# Shaping a minibinder against UPF0310 protein E6H48_01930

Our starting design is a 65-residue minibinder with two helices. The first lies along the target, the bacterial UPF0310 protein E6H48_01930, and makes most of the contacts, largely with loops. All structures and outcomes here are computed predictions, not measurements of affinity.

Target: MKQATLVRNYWIGVVSKTHVDKAVAGGYTQLNHGKAGPLERMREGDGFAFYSPRIDHPYGAPLQAFTAIGRVGRGAIFQADEGDGFVPFRRAVDYLPAHEAPIKPLIEALSFIRNKAFWGAAFRFGFVKLPEADFALIAAAMGRDFARDFPDFPSGSGVIPTSTGRSLTATEVARA

Starting design: MEDINDLFDELWMYRYELYRLQSRIRHNRGTGSRSARRRARRKAARLRRRIRELEKELDRAMREQ

Predicted structure:
């Protein structure tokens, strides 16, 4: 598989199903107890999915499924007032229609889950960065066409950022 | 009989609930009834104890592997 893009990252956020439903209805994500830090790492167009350990917290029934999937939307991080003194940071997400997908059939295939016996440890901090291949497996399990929903840049004319801060144009790649 | 991975899920859920509760306690400091504030602080203390217990159990389980 060709490496599609160096600028698109893929993320999982961890939250109960009842909070996913609110986030989907509102077109946002809210991660890691409502802190800004995880959201600051995301960029518009990044892939995003929710993993939900339970229906509701802390006493909801187990679910252990991916419950929503989308693309990080345009706009800056913002705060919301939940009306009870909790003012979490949020980021816009354009959610796609999807099926919930239980995690257990996917564990052995997901490379970001290093310790298969203790796979839950991968989610203990409430958000996860993962490889494109893993996100594509999750998307497929959720009934999405990853290639259609997260396409490579169509002409191969994109700028390839480097760690040194110098971007290569298509012309430079062709001449080198 | 608990699956160790269910305990990781529980730990995250309790940490999330504790954080929300602590945020409300800080926001409402000096407002509302004294008994409501005391009740919220007791709930936070119970959550902290449950979290510590789960952390110890998970650490023990991971060391035995």
């Amino acid at each position: 598989m060709k490496q599609a893009t160096l600028v698109r990252n893929y993320w999982i956020g961890v939250v109960s199903k009842t909070h996913v439903d609110k986030a989907v209805a509102g077109g946002y994500t809210q991660l890691n107890h409502g802190k800004a830090g995880p959201l600051e790492r995301m960029r518009e167009g990044d892939g995003f999915a929710f993993y939900s350990p339970r229906i509701d917290h802390p006493y909801g029934a187990p679910l252990q499924a991916f419950t929503a999937i989308g693309r990080v939307g345009r706009g800056a991080i913002f705060q919301a007032d939940e009306g009870d003194g909790f003012v979490p940071f949020r980021r816009a997400v354009d959610y796609l229609p999807a099926h919930e997908a239980p995690i257990k059939p996917l564990i052995e295939a997901l490379s970001f889950i290093r310790n298969k016996a203790f796979w839950g440890a991968a989610f203990r901090f409430g958000f996860v960065k993962l490889p494109e291949a893993d996100f594509a497996l999750i998307a497929a399990a959720m009934g999405r066409d990853f290639a259609r929903d997260f396409p490579d840049f169509p002409s191969g004319s994109g700028v390839i950022p480097t760690s040194t801060g110098r971007s290569l144009t298509a012309t430079e790649v062709a001449r080198a | 009989m608990e699956d160790i991975n269910d305990l990781f899920d529980e730990l995250w859920m309790y940490r999330y609930e504790l954080y929300r509760l602590q945020s409300r306690i800080r926001h409402n400091r000096g407002t509302g009834s004294r008994s409501a504030r005391r009740r919220a602080r007791r709930k936070a203390a119970r959550l902290r104890r449950r979290i510590r217990e789960l952390e110890k159990e998970l650490d023990r389980a991971m060391r035995e592997q």

Mutations are always in the binder, and each variant is built from, and compared with, the best design so far.

## The middle of the first helix and its neighbours

Problem: Would arginine 15 to glutamate make a stronger or weaker candidate?

Solution: Neither; predicted binding is equivalent. Arginine only grazes the target's His33 and Arg124, whereas glutamate forms a salt bridge with Arg124. Exposed charge pairs compete with water, which may explain the lack of gain. Arginine stays.

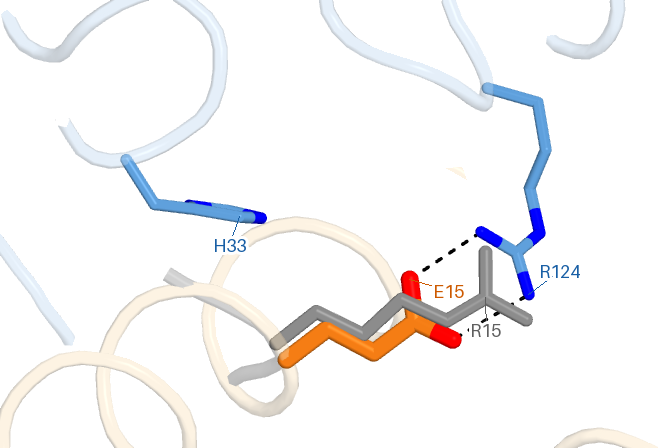
Arginine 15 to glutamate near target His33 and Arg124, with the old side chain gray, the new orange and the target's residues blue. These views use one predicted model apiece and draw its polar contacts as dashes; the text goes by what most predictions agree on, which may be fewer bonds.

Problem: Could tryptophan 12 to phenylalanine weaken the interaction?

Solution: Unlikely; it is predicted to strengthen it. Tryptophan rests against the target's Val14, Val15, Phe125 and Gly126. Phenylalanine keeps only Val14 and Gly126, while binder Arg20 gains a hydrogen bond to target His57. The smaller ring may let the helix settle more comfortably. We carry it forward.

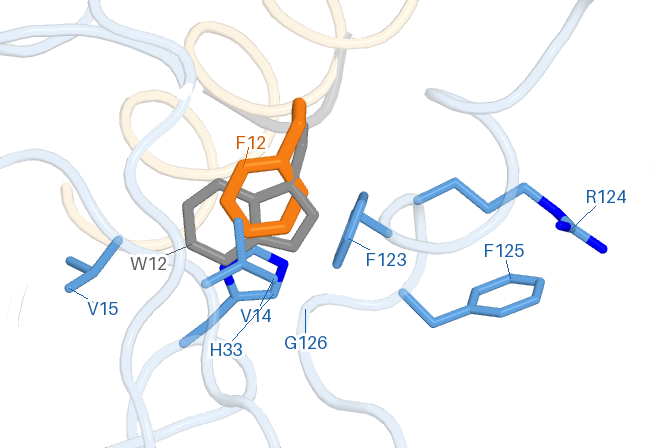
Tryptophan 12 to phenylalanine, with target Val14, Val15, Phe125 and Gly126.

Problem: How does phenylalanine 8 to tryptophan stack up against the best design so far?

Solution: Behind it in predicted binding. Both rings lie on the target's helical Gly120 and Ala121, and tryptophan also reaches Arg124. Such small residues offer a close-fitting surface, which the larger ring may crowd.

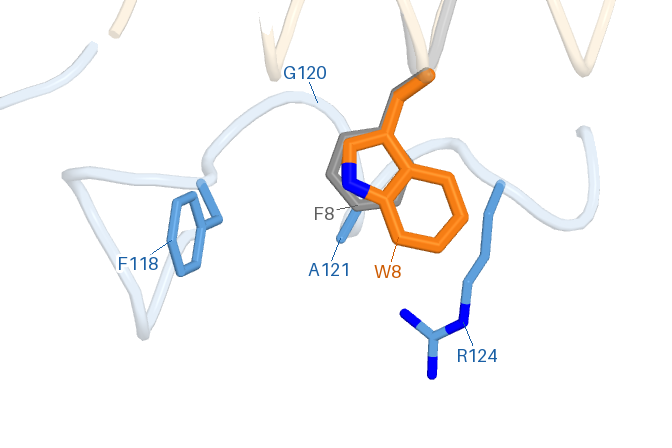
Phenylalanine 8 to tryptophan beside target Gly120, Ala121 and Arg124.

Problem: Are glutamate 10 to methionine, phenylalanine 12 to histidine and glutamate 17 to isoleucine together likely to strengthen binding?

Solution: No, they probably weaken it. Position 10 still only brushes target Arg54. Histidine gains a hydrogen bond to the backbone of target Val14 but loses Gly126. Isoleucine keeps target Pro58 but cannot make glutamate's hydrogen bond to His57. Binder Asp6 and Asp9 also lose their bonds to target Gln64, so blame cannot be assigned.

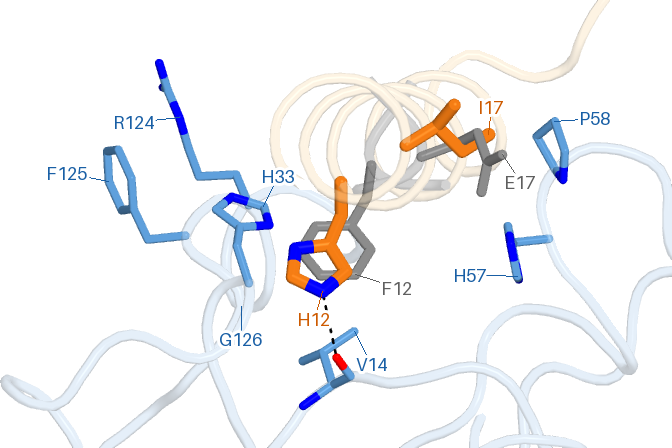
Phenylalanine 12 to histidine and glutamate 17 to isoleucine, with target Val14, His57 and Pro58.

## Around the target's Phe118 and Gly120

Problem: What does asparagine 5 to valine do to complex formation?

Solution: It is predicted to disfavour it strongly. Asparagine hydrogen-bonds to the backbone of the target's Ala117, Trp119 and Gly120 and nestles against Phe118. Valine's side chain cannot form hydrogen bonds, and no reliable placement of the binder emerges.

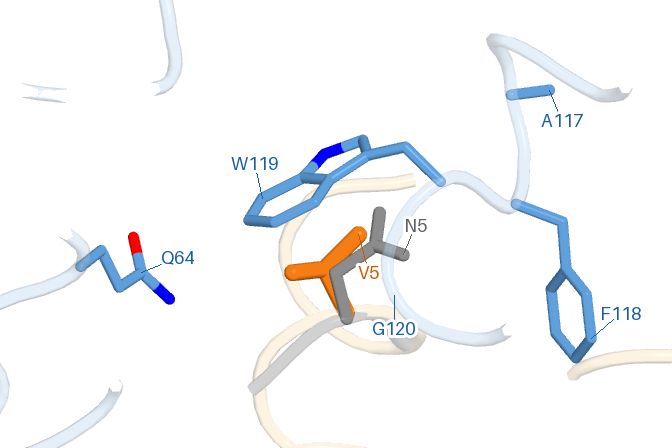
Asparagine 5 to valine, with target Ala117 through Gly120.

Problem: Would asparagine 5 to threonine give a stronger or weaker candidate?

Solution: Far weaker, the prediction says, and the binder's position is uncertain. Threonine is polar, but its short, branched side chain probably cannot bridge the target backbone groups that asparagine's amide reaches.

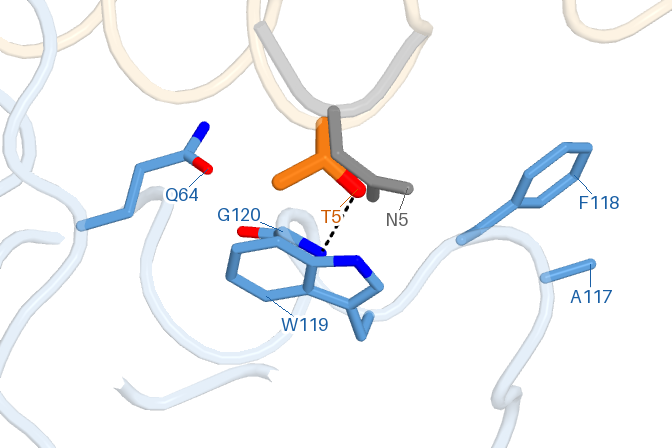
Asparagine 5 to threonine, with target Ala117 through Gly120.

Problem: Could asparagine 5 to serine weaken the interaction?

Solution: Yes, predicted binding falls sharply, again without a trustworthy arrangement. Serine is unbranched, so branching alone cannot explain these losses. The amide's reach and its ability to donate and accept hydrogen bonds through separate atoms seem to matter.

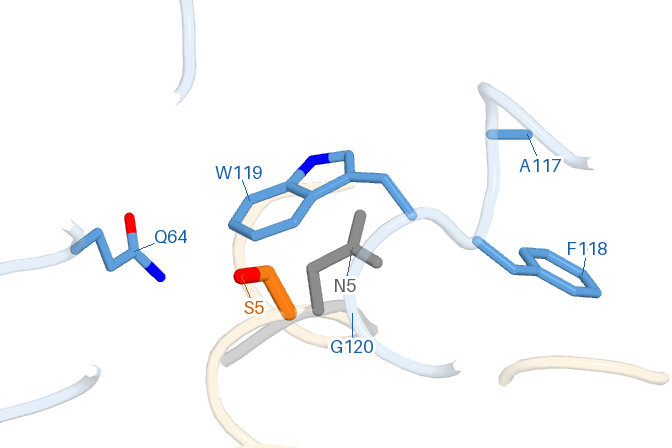
Asparagine 5 to serine, laid onto the earlier design's pose near target Ala117 through Gly120.

Problem: How does phenylalanine 8 to isoleucine compare on binding?

Solution: It is predicted to fall far behind, with no dependable docking. Isoleucine is hydrophobic but lacks a flat face to lay over target Gly120 and Ala121. With tryptophan's smaller loss, this suggests that shape and size both count.

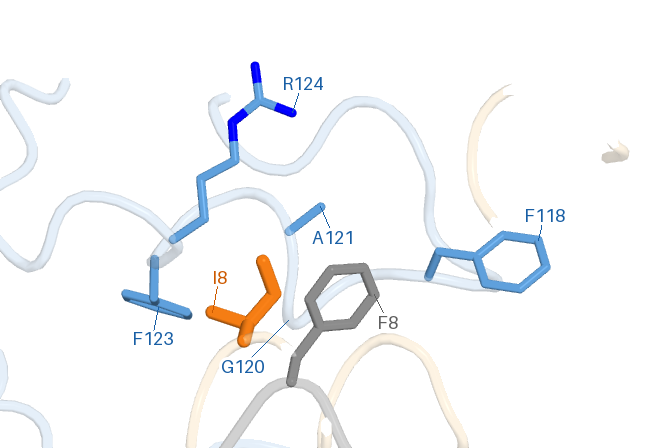
Phenylalanine 8 to isoleucine near target Gly120 and Ala121.

Problem: Is isoleucine 4 to phenylalanine likely to strengthen binding?

Solution: No, it probably weakens it. Either side chain touches the target's Phe118, so pairing two rings brings no evident reward. Binder Arg20 loses its bond to target His57, but the local contacts do not explain the decline.

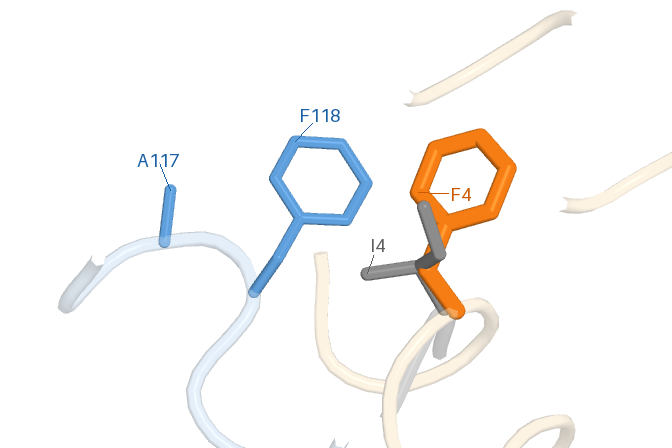
Isoleucine 4 to phenylalanine beside target Ala117 and Phe118.

## Along the target's Pro53 loop and toward His33

Problem: How do phenylalanine 8 to tyrosine, aspartate 9 to arginine and tyrosine 19 to histidine together affect complex formation?

Solution: It is predicted to be heavily disfavoured, leaving no credible model of the complex. The mutations add a hydroxyl to the ring over target Gly120, reverse the charge beside Pro53 and Gln64, and shrink the ring against His33, Lys35 and Phe86. Any could contribute.

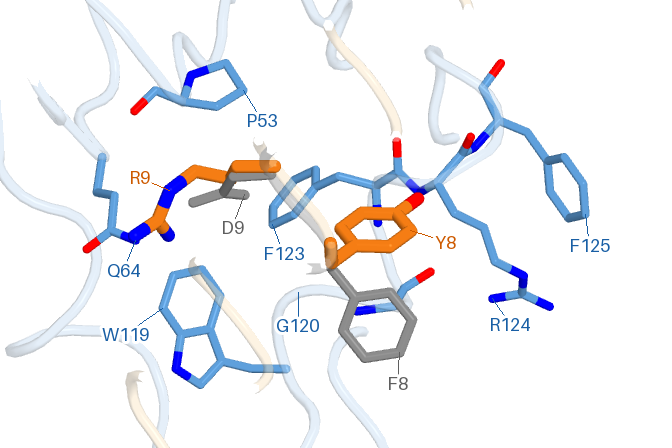
Phenylalanine 8 to tyrosine and aspartate 9 to arginine, laid onto the earlier design's pose near target Pro53, Gln64 and Gly120.

Problem: Would glutamate 10 to tyrosine make a stronger or weaker candidate?

Solution: Weaker, by prediction. Glutamate only skims target Arg54, and tyrosine does little more with Arg54 and Pro58. Binder Met13, Tyr16 and Arg20 each lose a contact. Removing a negative charge near the target's arginine may also cost something.

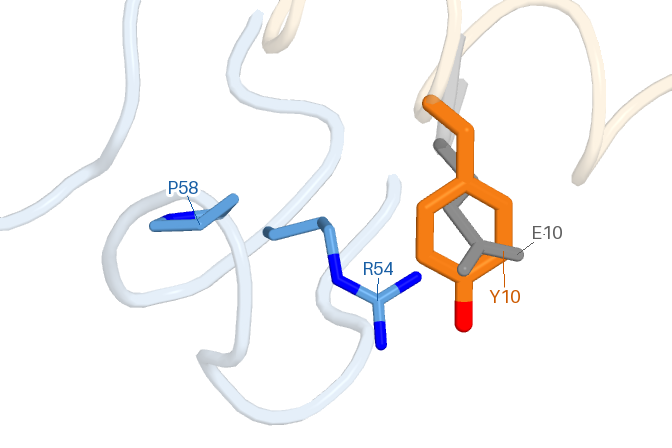
Glutamate 10 to tyrosine near target Arg54 and Pro58.

Problem: Could asparagine 5 to tyrosine, aspartate 9 to serine and glutamate 10 to lysine weaken the interaction?

Solution: Yes, greatly, in the prediction, and the binder cannot be placed with confidence. The amide that grips the target backbone is gone, as is the carboxylate bonded to target Gln64, and a positive charge replaces a negative one near Arg54. Losing Asn5 could suffice, though this variant cannot prove it.

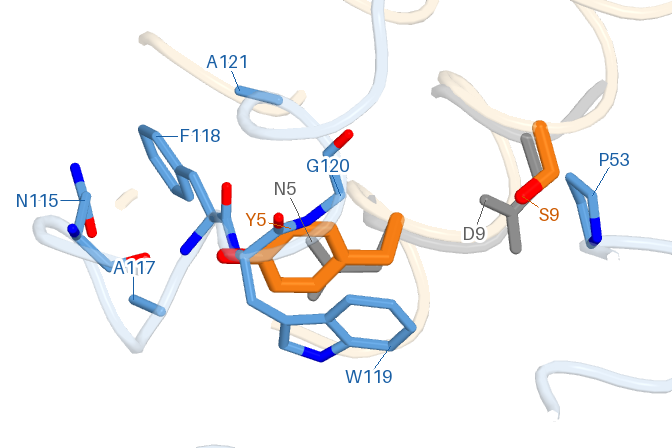
Asparagine 5 to tyrosine and aspartate 9 to serine, laid onto the earlier design's pose near target Pro53 and Ala117 through Gly120.

## Between the target's His33, His57 and Phe86

Problem: How does tyrosine 19 to asparagine stack up against the best design so far?

Solution: Ahead of it in predicted binding. Tyrosine leans on the target's His33, Lys35 and Phe86. Asparagine touches only His33 but hydrogen-bonds to it, suggesting that a compact polar group suits this loop better than a broad ring. We keep it.

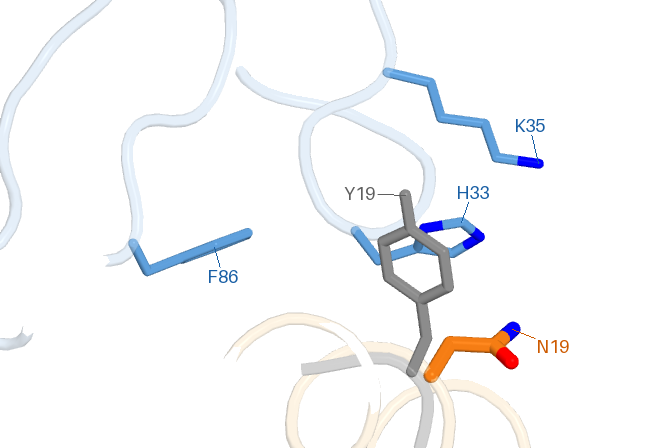
Tyrosine 19 to asparagine, with target His33, Lys35 and Phe86.

Problem: Is tyrosine 16 to glutamate likely to strengthen binding?

Solution: No, it is probably neutral. Tyrosine contacts the target's Val15, His19 and His57, with a hydrogen bond to His19. Glutamate instead meets Asn32 and bonds to both the backbone and side chain of His33. Binder Arg20 loses its salt bridge to target Glu82, so gains and losses may cancel. Tyrosine stays.

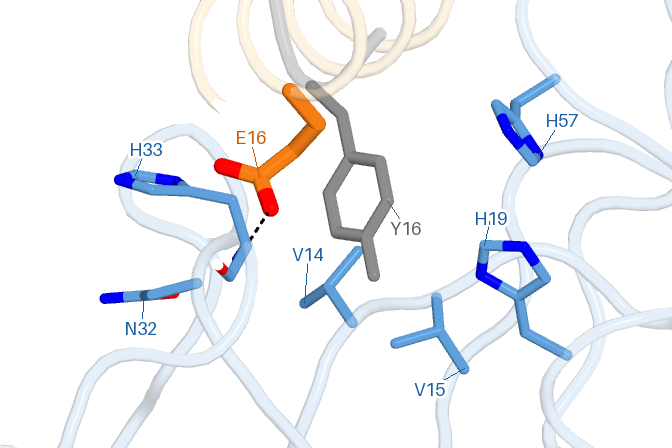
Tyrosine 16 to glutamate among target Val15, His19, Asn32, His33 and His57.

Problem: What do methionine 13 to leucine, tyrosine 16 to glutamate and serine 23 to valine do to complex formation?

Solution: They are predicted to favour it, and we keep all three. Leucine retains methionine's contacts with target Pro53, Arg54 and His57, exchanging Ser16 for Pro58. Glutamate again bonds to target His33, and valine offers target Phe86 a more hydrophobic partner than serine. Since glutamate alone is neutral, the gain probably involves leucine, valine or the combination.

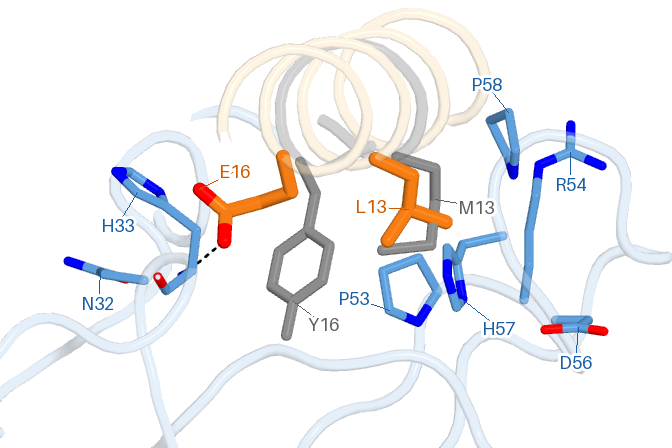
Methionine 13 to leucine and tyrosine 16 to glutamate, with target Asn32, His33, Pro53, His57 and Pro58.

Problem: Would phenylalanine 12 to threonine, leucine 13 to isoleucine and arginine 20 to alanine make a stronger or weaker candidate?

Solution: Weaker, the model suggests. Threonine leaves target Val14 and Gly126 for Arg124, while isoleucine keeps leucine's partners and adds Val15. Alanine gives up arginine's hydrogen bond to target His57 and its contact with Phe86, scarcely reaching His33. Both shortened side chains are plausible causes, but neither is tested alone.

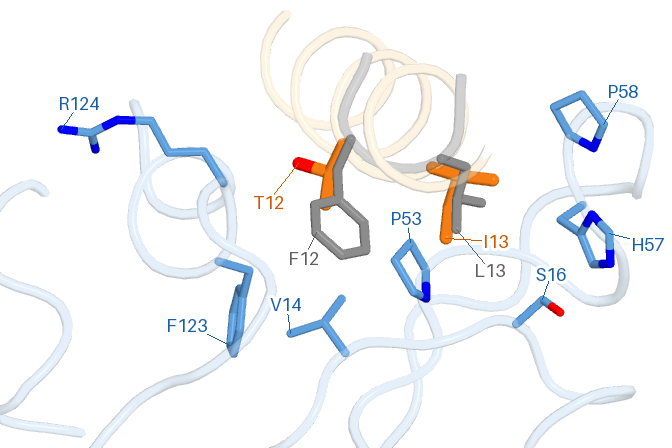
Phenylalanine 12 to threonine and leucine 13 to isoleucine near target Val14, Pro53, His57 and Arg124.

## The interface as a whole

The best design carries Phe12, Leu13, Glu16, Asn19 and Val23. Its interface is confidently modelled, and its predicted binding is far better than the start's.

Final design: MEDINDLFDELFLYREELNRLQVRIRHNRGTGSRSARRRARRKAARLRRRIRELEKELDRAMREQ

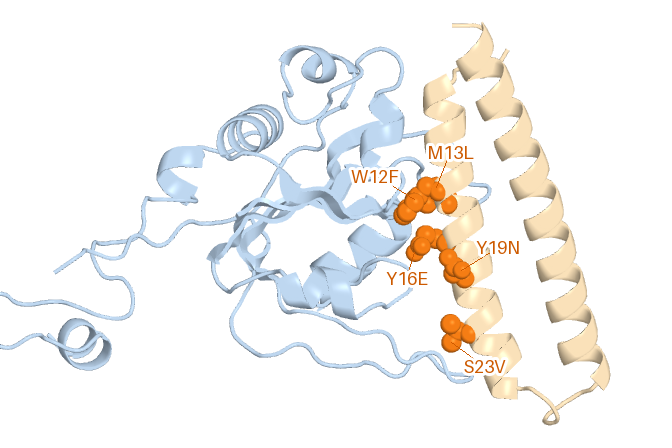
The final complex, with the target pale blue, the binder pale orange and side chains differing from the start as orange spheres.

The predictions favour, above all, binder Asn5 bonding to the target backbone at Ala117, Trp119 and Gly120, and binder Phe8 lying over Gly120 and Ala121. They also prefer phenylalanine to tryptophan at position 12, against target Val14, isoleucine to phenylalanine at 4, and glutamate to tyrosine at 10.

Farther along, they favour a small polar residue at 19, beside target His33. Leu13 on the target's Pro53 loop, Glu16 at His33 and Val23 on Phe86 are supported as a group. Asp6 and Asp9 at target Gln64 and Arg20 at His57 supply hydrogen bonds that seem worth preserving, though none is tested separately.

They argue against replacing Asn5 or Phe8, and against adding aromatic bulk merely to touch more of the target.